Designing a minibinder for an Arthrobacter STAS domain protein

A methionine sits in a loop just past the end of a beta strand in the target, a STAS domain-containing protein from Arthrobacter. That loop, the strand and a nearby helical surface make up the site for a 92-residue minibinder. All structures and outcomes here are model predictions, untested by experiment.

Target sequence: MDPKLRVVVRVDMDRESAQIEVRGHVTTRNIVALYSLVRRTSALASGLGVIINLQHARIEAAALEELHNCSQSEHLPGYVDPAGEACRLRVIDPPGSGAAAGLAMAGAAG

Starting binder: MEELKKKGKERIEITVFIDDSNVENPNIAVELYLVTDDGRVRLGRALVVGGKVVSASMERVVSPERLEEILDKIKGFDENIVEAFKKALKEL

The predicted pose of the binder on its target:
């Protein structure tokens, strides 16, 4: 297996919260896979908040904007969730976005 | 309050490896872990090729009853993978 994305879904046994840690390169082409995992994770419990952790990932600007839009609207795109159920998600930005100032990526200096 | 009722000392990790060379029908490897104070223990692995679960295995590192409980808690994540894990569990 030569994976382009590695995603770790972490859920407390009581299902109070979940974190999705993403590694690899997220693009507008493959972001559908991430959305699918977010929906599946959110479905583990009613009202489960999902934190998408991109601190170890690379992500295209357009894909990151999509994630932030979903976080703000509290909905995934309709092609992922046609029922339009509310999905509470937060996004932890990748290094080089200026927020966390992490230098996990080569050439991501300041 | 003498029981281990503290903040989620136990958690489930689902590690998903995605080969997105074919985004319509990606190959997916899944590893299921139980995380405790003592570390991580792998409970099982599954492979999805061509949209089908082609292999699944479970480890008897906790009781079968505990494995069933964990699989029931994650059923909403992917029913096909969970069903494959349950079949593998019957083989233990």
């Amino acid at each position: 297996m030569d994976p382009k994305l590695r995603v770790v879904v972490r859920v407390d046994m009581d299902r109070e919260s979940a974190q999705i840690e993403v590694r690899g390169h997220v693009t507008t082409r493959n972001i559908v896979a991430l959305y699918s995992l977010v929906r599946r994770t959110s479905a583990l419990a009613s009202g489960l908040g999902v934190i998408i952790n991109l601190q170890h990932a690379r992500i295209e600007a357009a894909a990151l904007e999509e994630l932030h839009n979903c976080s703000q609207s509290e909905h995934l795109p309709g092609y992922v969730d046609p029922a339009g159920e509310a999905c509470r998600l937060r996004v932890i930005d990748p290094p080089g976005s200026g927020a966390a100032a992490g230098l996990a990526m080569a050439g991501a200096a300041g | 309050m003498e029981e281990l009722k503290k903040k989620g000392k136990e958690r489930i990790e689902i590690t998903v490896f995605i080969d997105d060379s074919n985004v319509e029908n990606p190959n997916i490897a899944v590893e299921l872990y139980l995380v405790t104070d003592d570390g991580r223990v792998r409970l099982g692995r599954a492979l999805v090729v061509g949209g089908k679960v082609v292999s699944a295995s479970m480890e008897r590192v906790v009781s079968p009853e505990r494995l069933e409980e964990i699989l029931d808690k994650i059923k909403g994540f992917d029913e096909n993978i969970v069903e494959a894990f349950k079949k593998a569990l019957k083989e233990l």

The binder's first strand pairs with the target's, with backbone hydrogen bonds joining binder Ile12, Ile14, Val16 and Ile18 to target Val11, Val9, Val7 and Leu5, respectively. Each design edits the current lead, initially the starting binder, and is compared with it.

1. Q: In the binder's second helix, Gly76 grazes target Arg40 and Ala43, while Phe77 rests against target Val9, Leu37 and Arg40. What do p.Gly76Gln and p.Phe77Ser do together? A: Computed binding goes down sharply. Gln76 only brushes target Leu44, Ser77 only brushes Arg40 and Leu44, and binder Asp20 loses its backbone hydrogen bond to target Arg29. Losing the ring's hydrophobic contacts is a likely cause, though the edits are not separated.

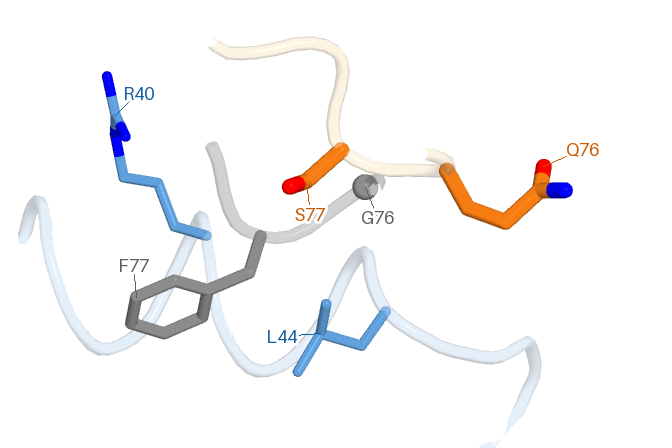
The p.Gly76Gln and p.Phe77Ser edits near target Arg40 and Leu44, with the old binder overlaid on the new pose, old side chains gray, new ones orange and target residues blue. These views use one predicted model apiece and draw its polar contacts as dashes; the text counts only contacts that most of the models share.

2. Q: What if p.Phe77Asn alone replaces the ring lying against target Val9, Leu37 and Arg40? A: The design is a far poorer predicted binder. Asn77 makes just a glancing contact with target Ala43, although binder Asp78 now leans on target Arg40. This isolates position 77 and suggests that a small polar amide cannot cover the largely hydrophobic patch.

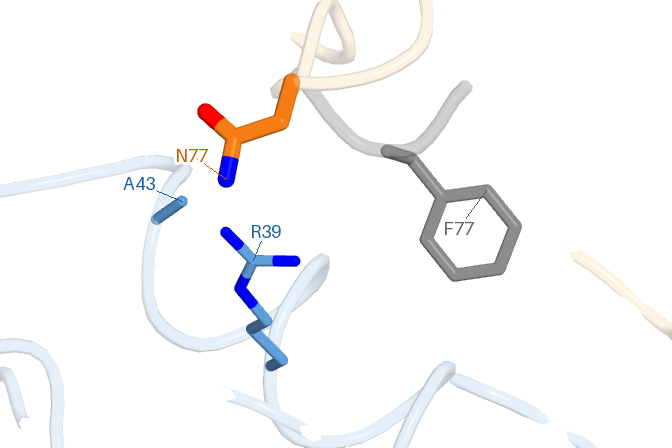
The p.Phe77Asn edit near target Arg39 and Ala43, with the old binder overlaid on the new pose.

3. Q: Binder Ile12, in the first strand, bonds to target Val11's backbone and touches Met13; binder Phe77 meets target Val9, Leu37 and Arg40. How do p.Ile12Phe and p.Phe77Val fare? A: They are predicted to destabilize the complex greatly. Phe12 keeps the old contacts and adds packing against target Val11, but Val77 reaches only target Leu44, and binder Asp20 loses its backbone bond to target Arg29. Valine may be too short for the patch, though Phe12 could also contribute.

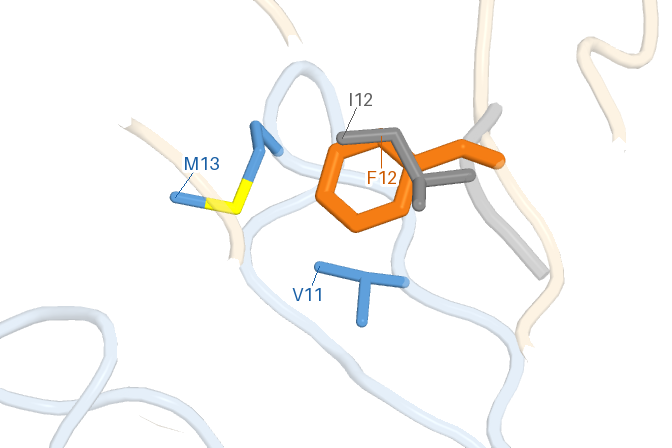
The p.Ile12Phe edit beside target Val11 and Met13.

4. Q: Binder Glu13, in the first strand, lies against target Val8 and Arg10, forming a salt bridge with the latter. What follows from p.Glu13Met? A: Computed binding goes down. The methionine touches both neighbours, and binder Val23 gains contact with target Val32, but the salt bridge is gone. Packing apparently cannot replace the charge pairing.

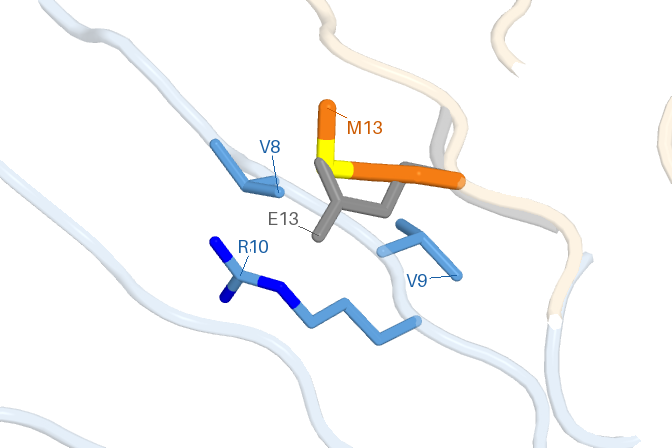
The p.Glu13Met edit with target Val8, Val9 and Arg10.

5. Q: What happens when p.Glu13Arg replaces that same partner of target Arg10, and p.Ala29Phe changes a second-strand residue with no stable target contact? A: The design is less likely to bind, by the model. Arg13 still touches target Val8 but puts positive charge near Arg10, while Phe29 stays unengaged. Binder Asp19 gains a salt bridge to target Lys4 and binder Phe77 reaches target Leu44, but binder Asp20 loses its backbone bond to target Arg29. The charge reversal plausibly outweighs the gains.

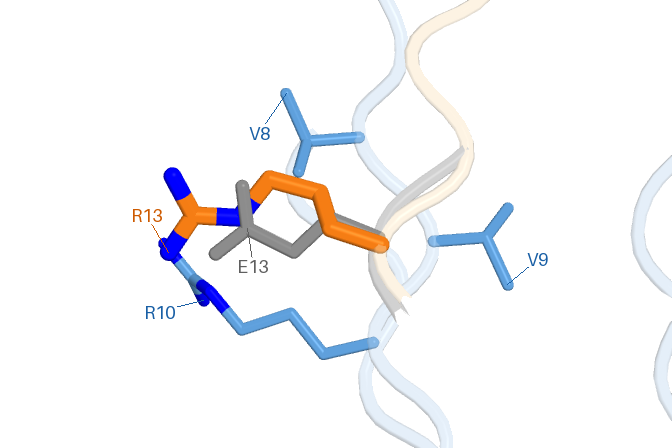
The p.Glu13Arg edit with target Val8, Val9 and Arg10.

6. Q: Binder Asp19, ending the first strand, skims target Asp2 and Lys4, while binder Phe77 covers target Val9, Leu37 and Arg40. What about p.Asp19Tyr with p.Phe77Ser? A: Computed binding drops steeply. Tyr19 scarcely meets target Pro3 and Lys4, and Ser77 trades the ring's packing for a backbone hydrogen bond with target Arg40. Binder Asp20 loses its bonds to target Arg29 and Asn30. The missing ring is again the likeliest cause.

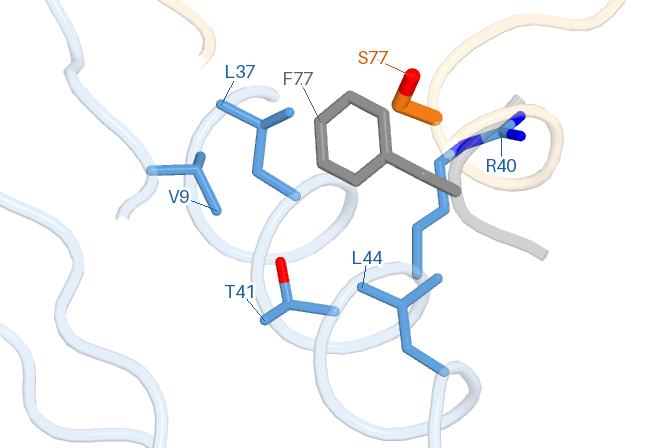
The p.Phe77Ser edit among target Val9, Leu37, Arg40, Thr41 and Leu44.

7. Q: Binder Ile12 contacts target Val11 and Met13, whereas binder Ala29 has no lasting target partner. What do p.Ile12Leu and p.Ala29Leu change? A: Computed binding stays about level, and the current lead is retained. Leu12 preserves both the backbone bond and the contact with target Met13, and Leu29 remains uninvolved. A similarly sized hydrophobic side chain seems acceptable at position 12.

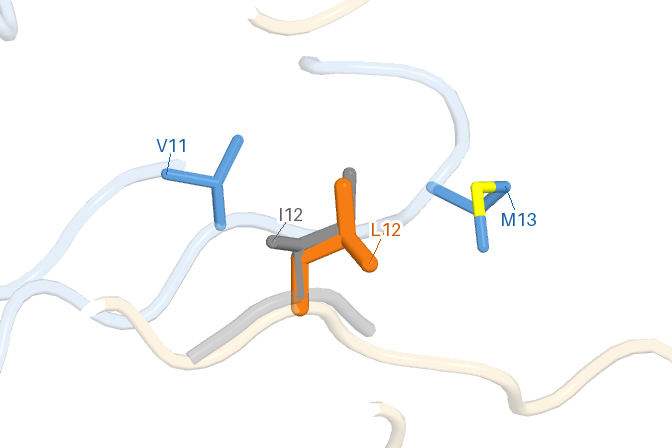
The p.Ile12Leu edit beside target Val11 and Met13.

8. Q: Suppose p.Ile12Pro replaces that partner of target Val11 and Met13, while p.Asn27Ser alters a second-strand residue without steady target contact. What results? A: This is a much poorer predicted binder. Pro12 only grazes target Val11, and Ser27 gains no contact. Proline lacks the amide hydrogen used in strand pairing, so the lost backbone bond, along with the lost Met13 packing, probably explains the result.

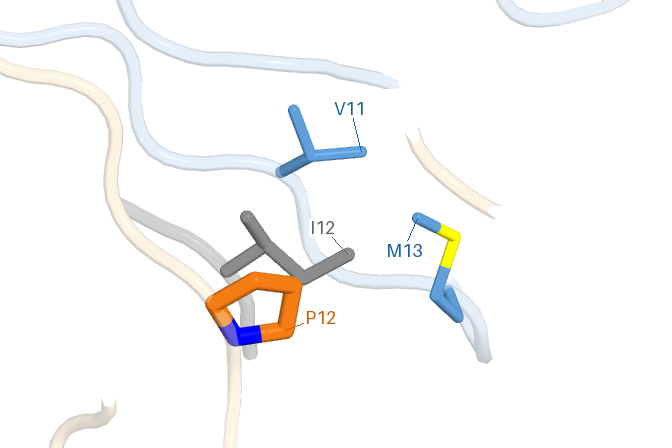
The p.Ile12Pro edit beside target Val11 and Met13.

9. Q: Binder Ile18, late in the first strand, meets target Leu5 through both backbone and side chain. What does p.Ile18Ala do? A: It is predicted to destabilize the complex strongly. Ala18 keeps the backbone bond but loses the packing, and binder Asp20's backbone bond to target Arg29 disappears. Strand pairing here seems to need hydrophobic support.

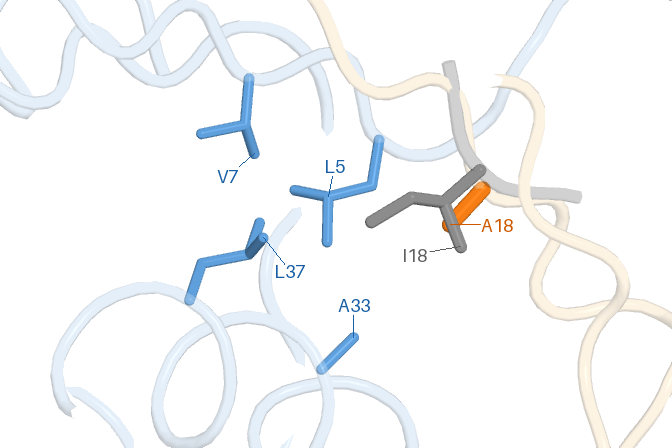
The p.Ile18Ala edit with target Leu5, Val7, Ala33 and Leu37.

10. Q: Binder Ile70 presses against target Met13 from the second helix. How does p.Ile70Ala fare? A: By the model, the design is less likely to bind. Ala70 makes no lasting target contact, presumably because a methyl group cannot reach the methionine.

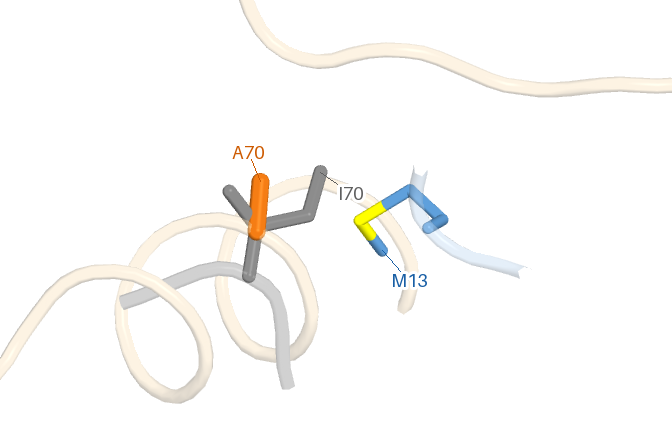
The p.Ile70Ala edit near target Met13.

11. Q: Binder Asn27 has no regular target partner, while binder Phe77 sits against target Val9, Leu37 and Arg40. What comes of p.Asn27Val with p.Phe77Lys? A: Computed binding goes far down. The model cannot place this binder reliably, so its contacts cannot explain the result. A lysine may be ill suited to a hydrophobic patch bordered by arginine, but that remains conjecture.

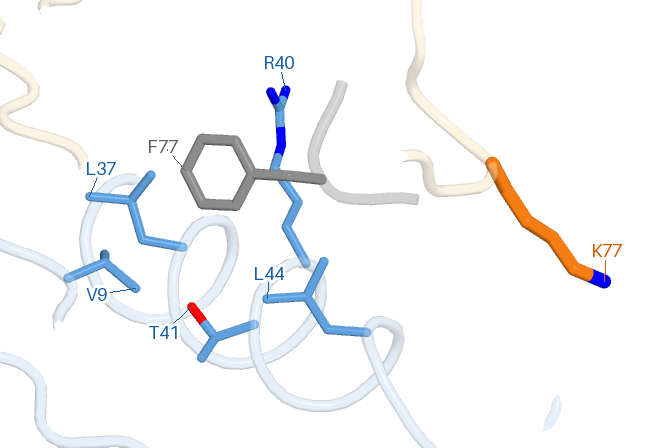
The p.Phe77Lys variant overlaid on the earlier design's pose, with target Val9, Leu37, Arg40, Thr41 and Leu44.

12. Q: Binder Thr15, midway along the first strand, lies against target Val8. What does p.Thr15Val do? A: Computed binding goes up, and this design becomes the current lead. Val15 keeps that contact, and binder Arg11 now touches target Arg10. Valine retains threonine's strand-friendly branching while exchanging a hydroxyl for a methyl, which probably suits the nonpolar Val8 better.

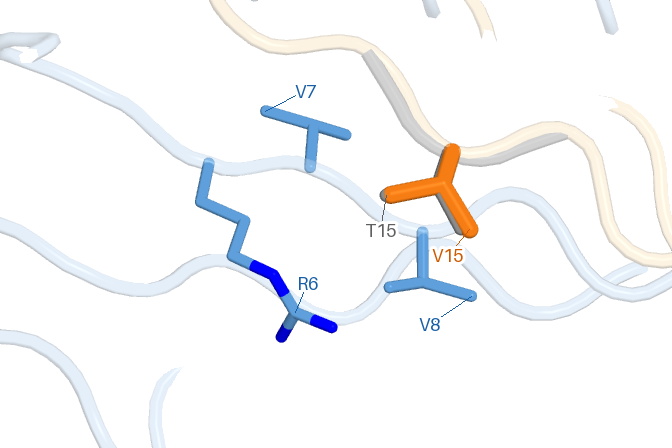
The p.Thr15Val edit with target Arg6, Val7 and Val8.

13. Q: Binder Glu10, in a loop, touches target Met13 and bonds to its backbone; binder Glu13 touches target Val8 and pairs with Arg10. What do p.Glu10Phe and p.Glu13Leu bring? A: The model finds this design far less likely to bind. Both new residues keep their packing, but Phe10 loses the backbone bond and Leu13 the salt bridge. Binder Arg11 and Ile12 also lose contact with target Arg10 and Met13, respectively. Either edit, or both, could be responsible.

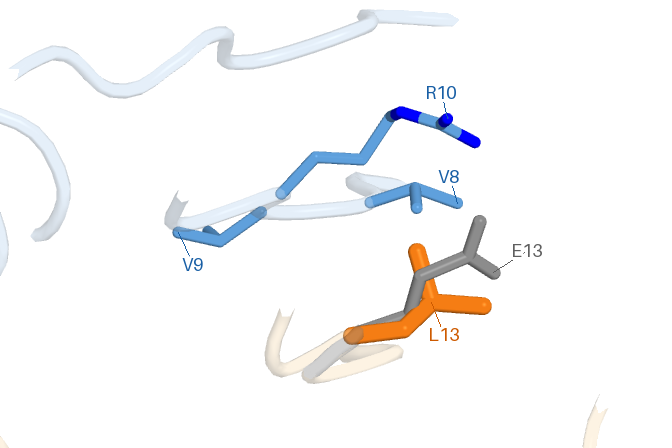
The p.Glu13Leu edit with target Val8, Val9 and Arg10.

14. Q: In the current lead, Ile18 bonds to the backbone of target Lys4 and Leu5 and nestles against Leu5 and Ala33. What about p.Ile18Met? A: The result is a poorer predicted binder. Met18 keeps the backbone bonds and target Ala33 but trades Leu5 packing for Leu37. Binder Arg11 slips off target Val11, and binder Asp20 and Val23 lose contacts with target Arg29. As with alanine, losing side-chain contact with Leu5 may be the cost.

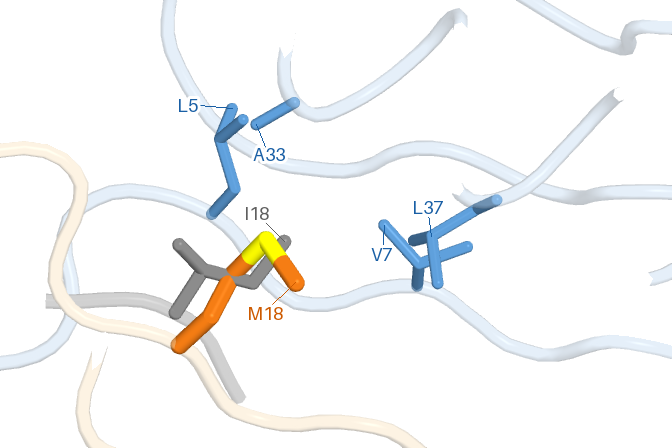
The p.Ile18Met edit with target Leu5, Val7, Ala33 and Leu37.

15. Q: Binder Ile12 still pairs with target Val11 and leans on Met13. What follows from p.Ile12Gln? A: Computed binding falls substantially. Gln12 keeps the backbone bond but leaves target Met13, and binder Arg11 loses its packing against target Arg10 and Val11. The backbone bond alone appears insufficient without a nonpolar side chain beside the methionine.

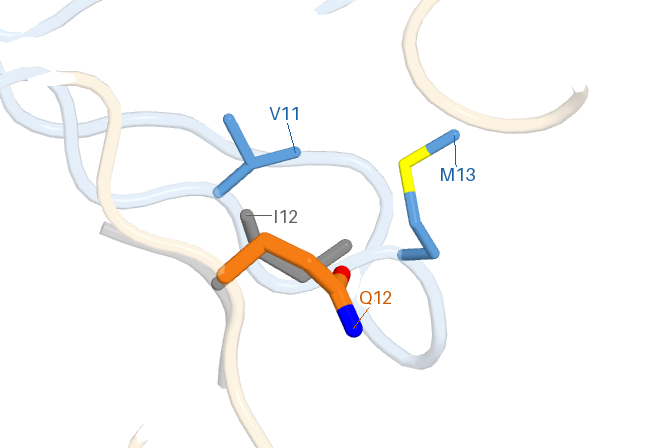
The p.Ile12Gln edit beside target Val11 and Met13.

16. Q: Binder Leu4, in the first helix, has no stable target contact, while first-strand Arg11 touches target Val11 and the likewise positive Arg10. How do p.Leu4Phe and p.Arg11Met fare? A: They are predicted to stabilize the complex, and both are kept. Binder Met11 lies along target Arg10, Val11 and Asp12, while Phe4 stays unengaged. Binder Lys73 gains hydrogen bonds to target Met13 and Arg15. Relief of charge repulsion is a plausible reason, although neither edit is tried alone.

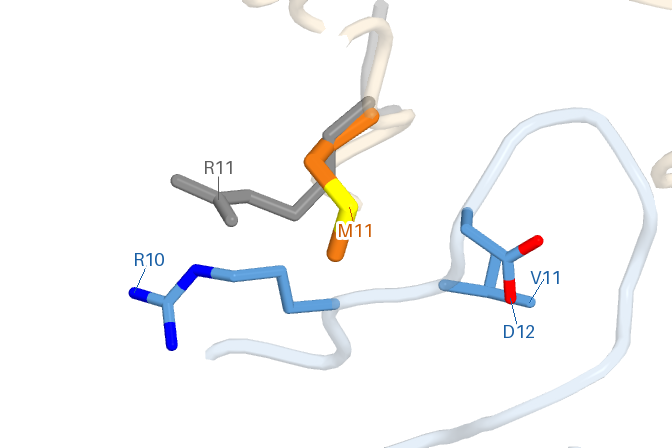
The p.Arg11Met edit with target Arg10, Val11 and Asp12.

The best design overall carries p.Leu4Phe, p.Arg11Met and p.Thr15Val. It is a far better predicted binder than the start, with a confidently modelled interface.

Final binder: MEEFKKKGKEMIEIVVFIDDSNVENPNIAVELYLVTDDGRVRLGRALVVGGKVVSASMERVVSPERLEEILDKIKGFDENIVEAFKKALKEL

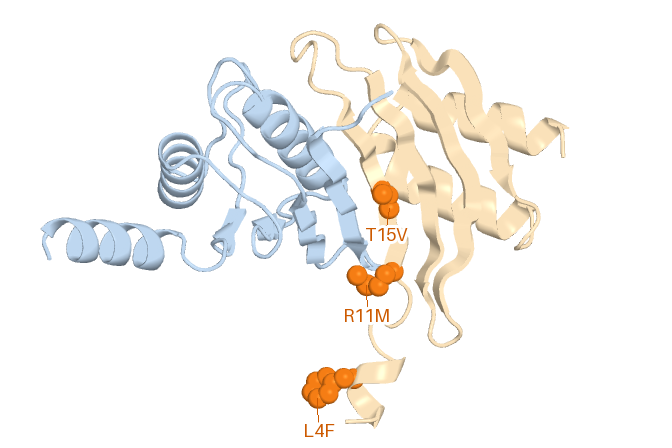
The final complex, with the target pale blue, the binder pale orange and side chains that differ from the start as orange spheres.

Against this target, the predictions favor unbroken backbone pairing from binder position 10 to 18, supported by well-fitted hydrophobic side chains. They favor phenylalanine at 77 against target Val9, Leu37 and Arg40, isoleucine at 18 against target Leu5, and valine at 15 beside target Val8. Around target Met13, they favor isoleucine or leucine at binder position 12 and isoleucine at 70. Near target Arg10, they prefer glutamate at binder position 13 and, less certainly, uncharged methionine at 11. They disfavor smaller or polar replacements at 77, proline or glutamine at 12, alanine or methionine at 18, alanine at 70, and loss of the negative charge at 13.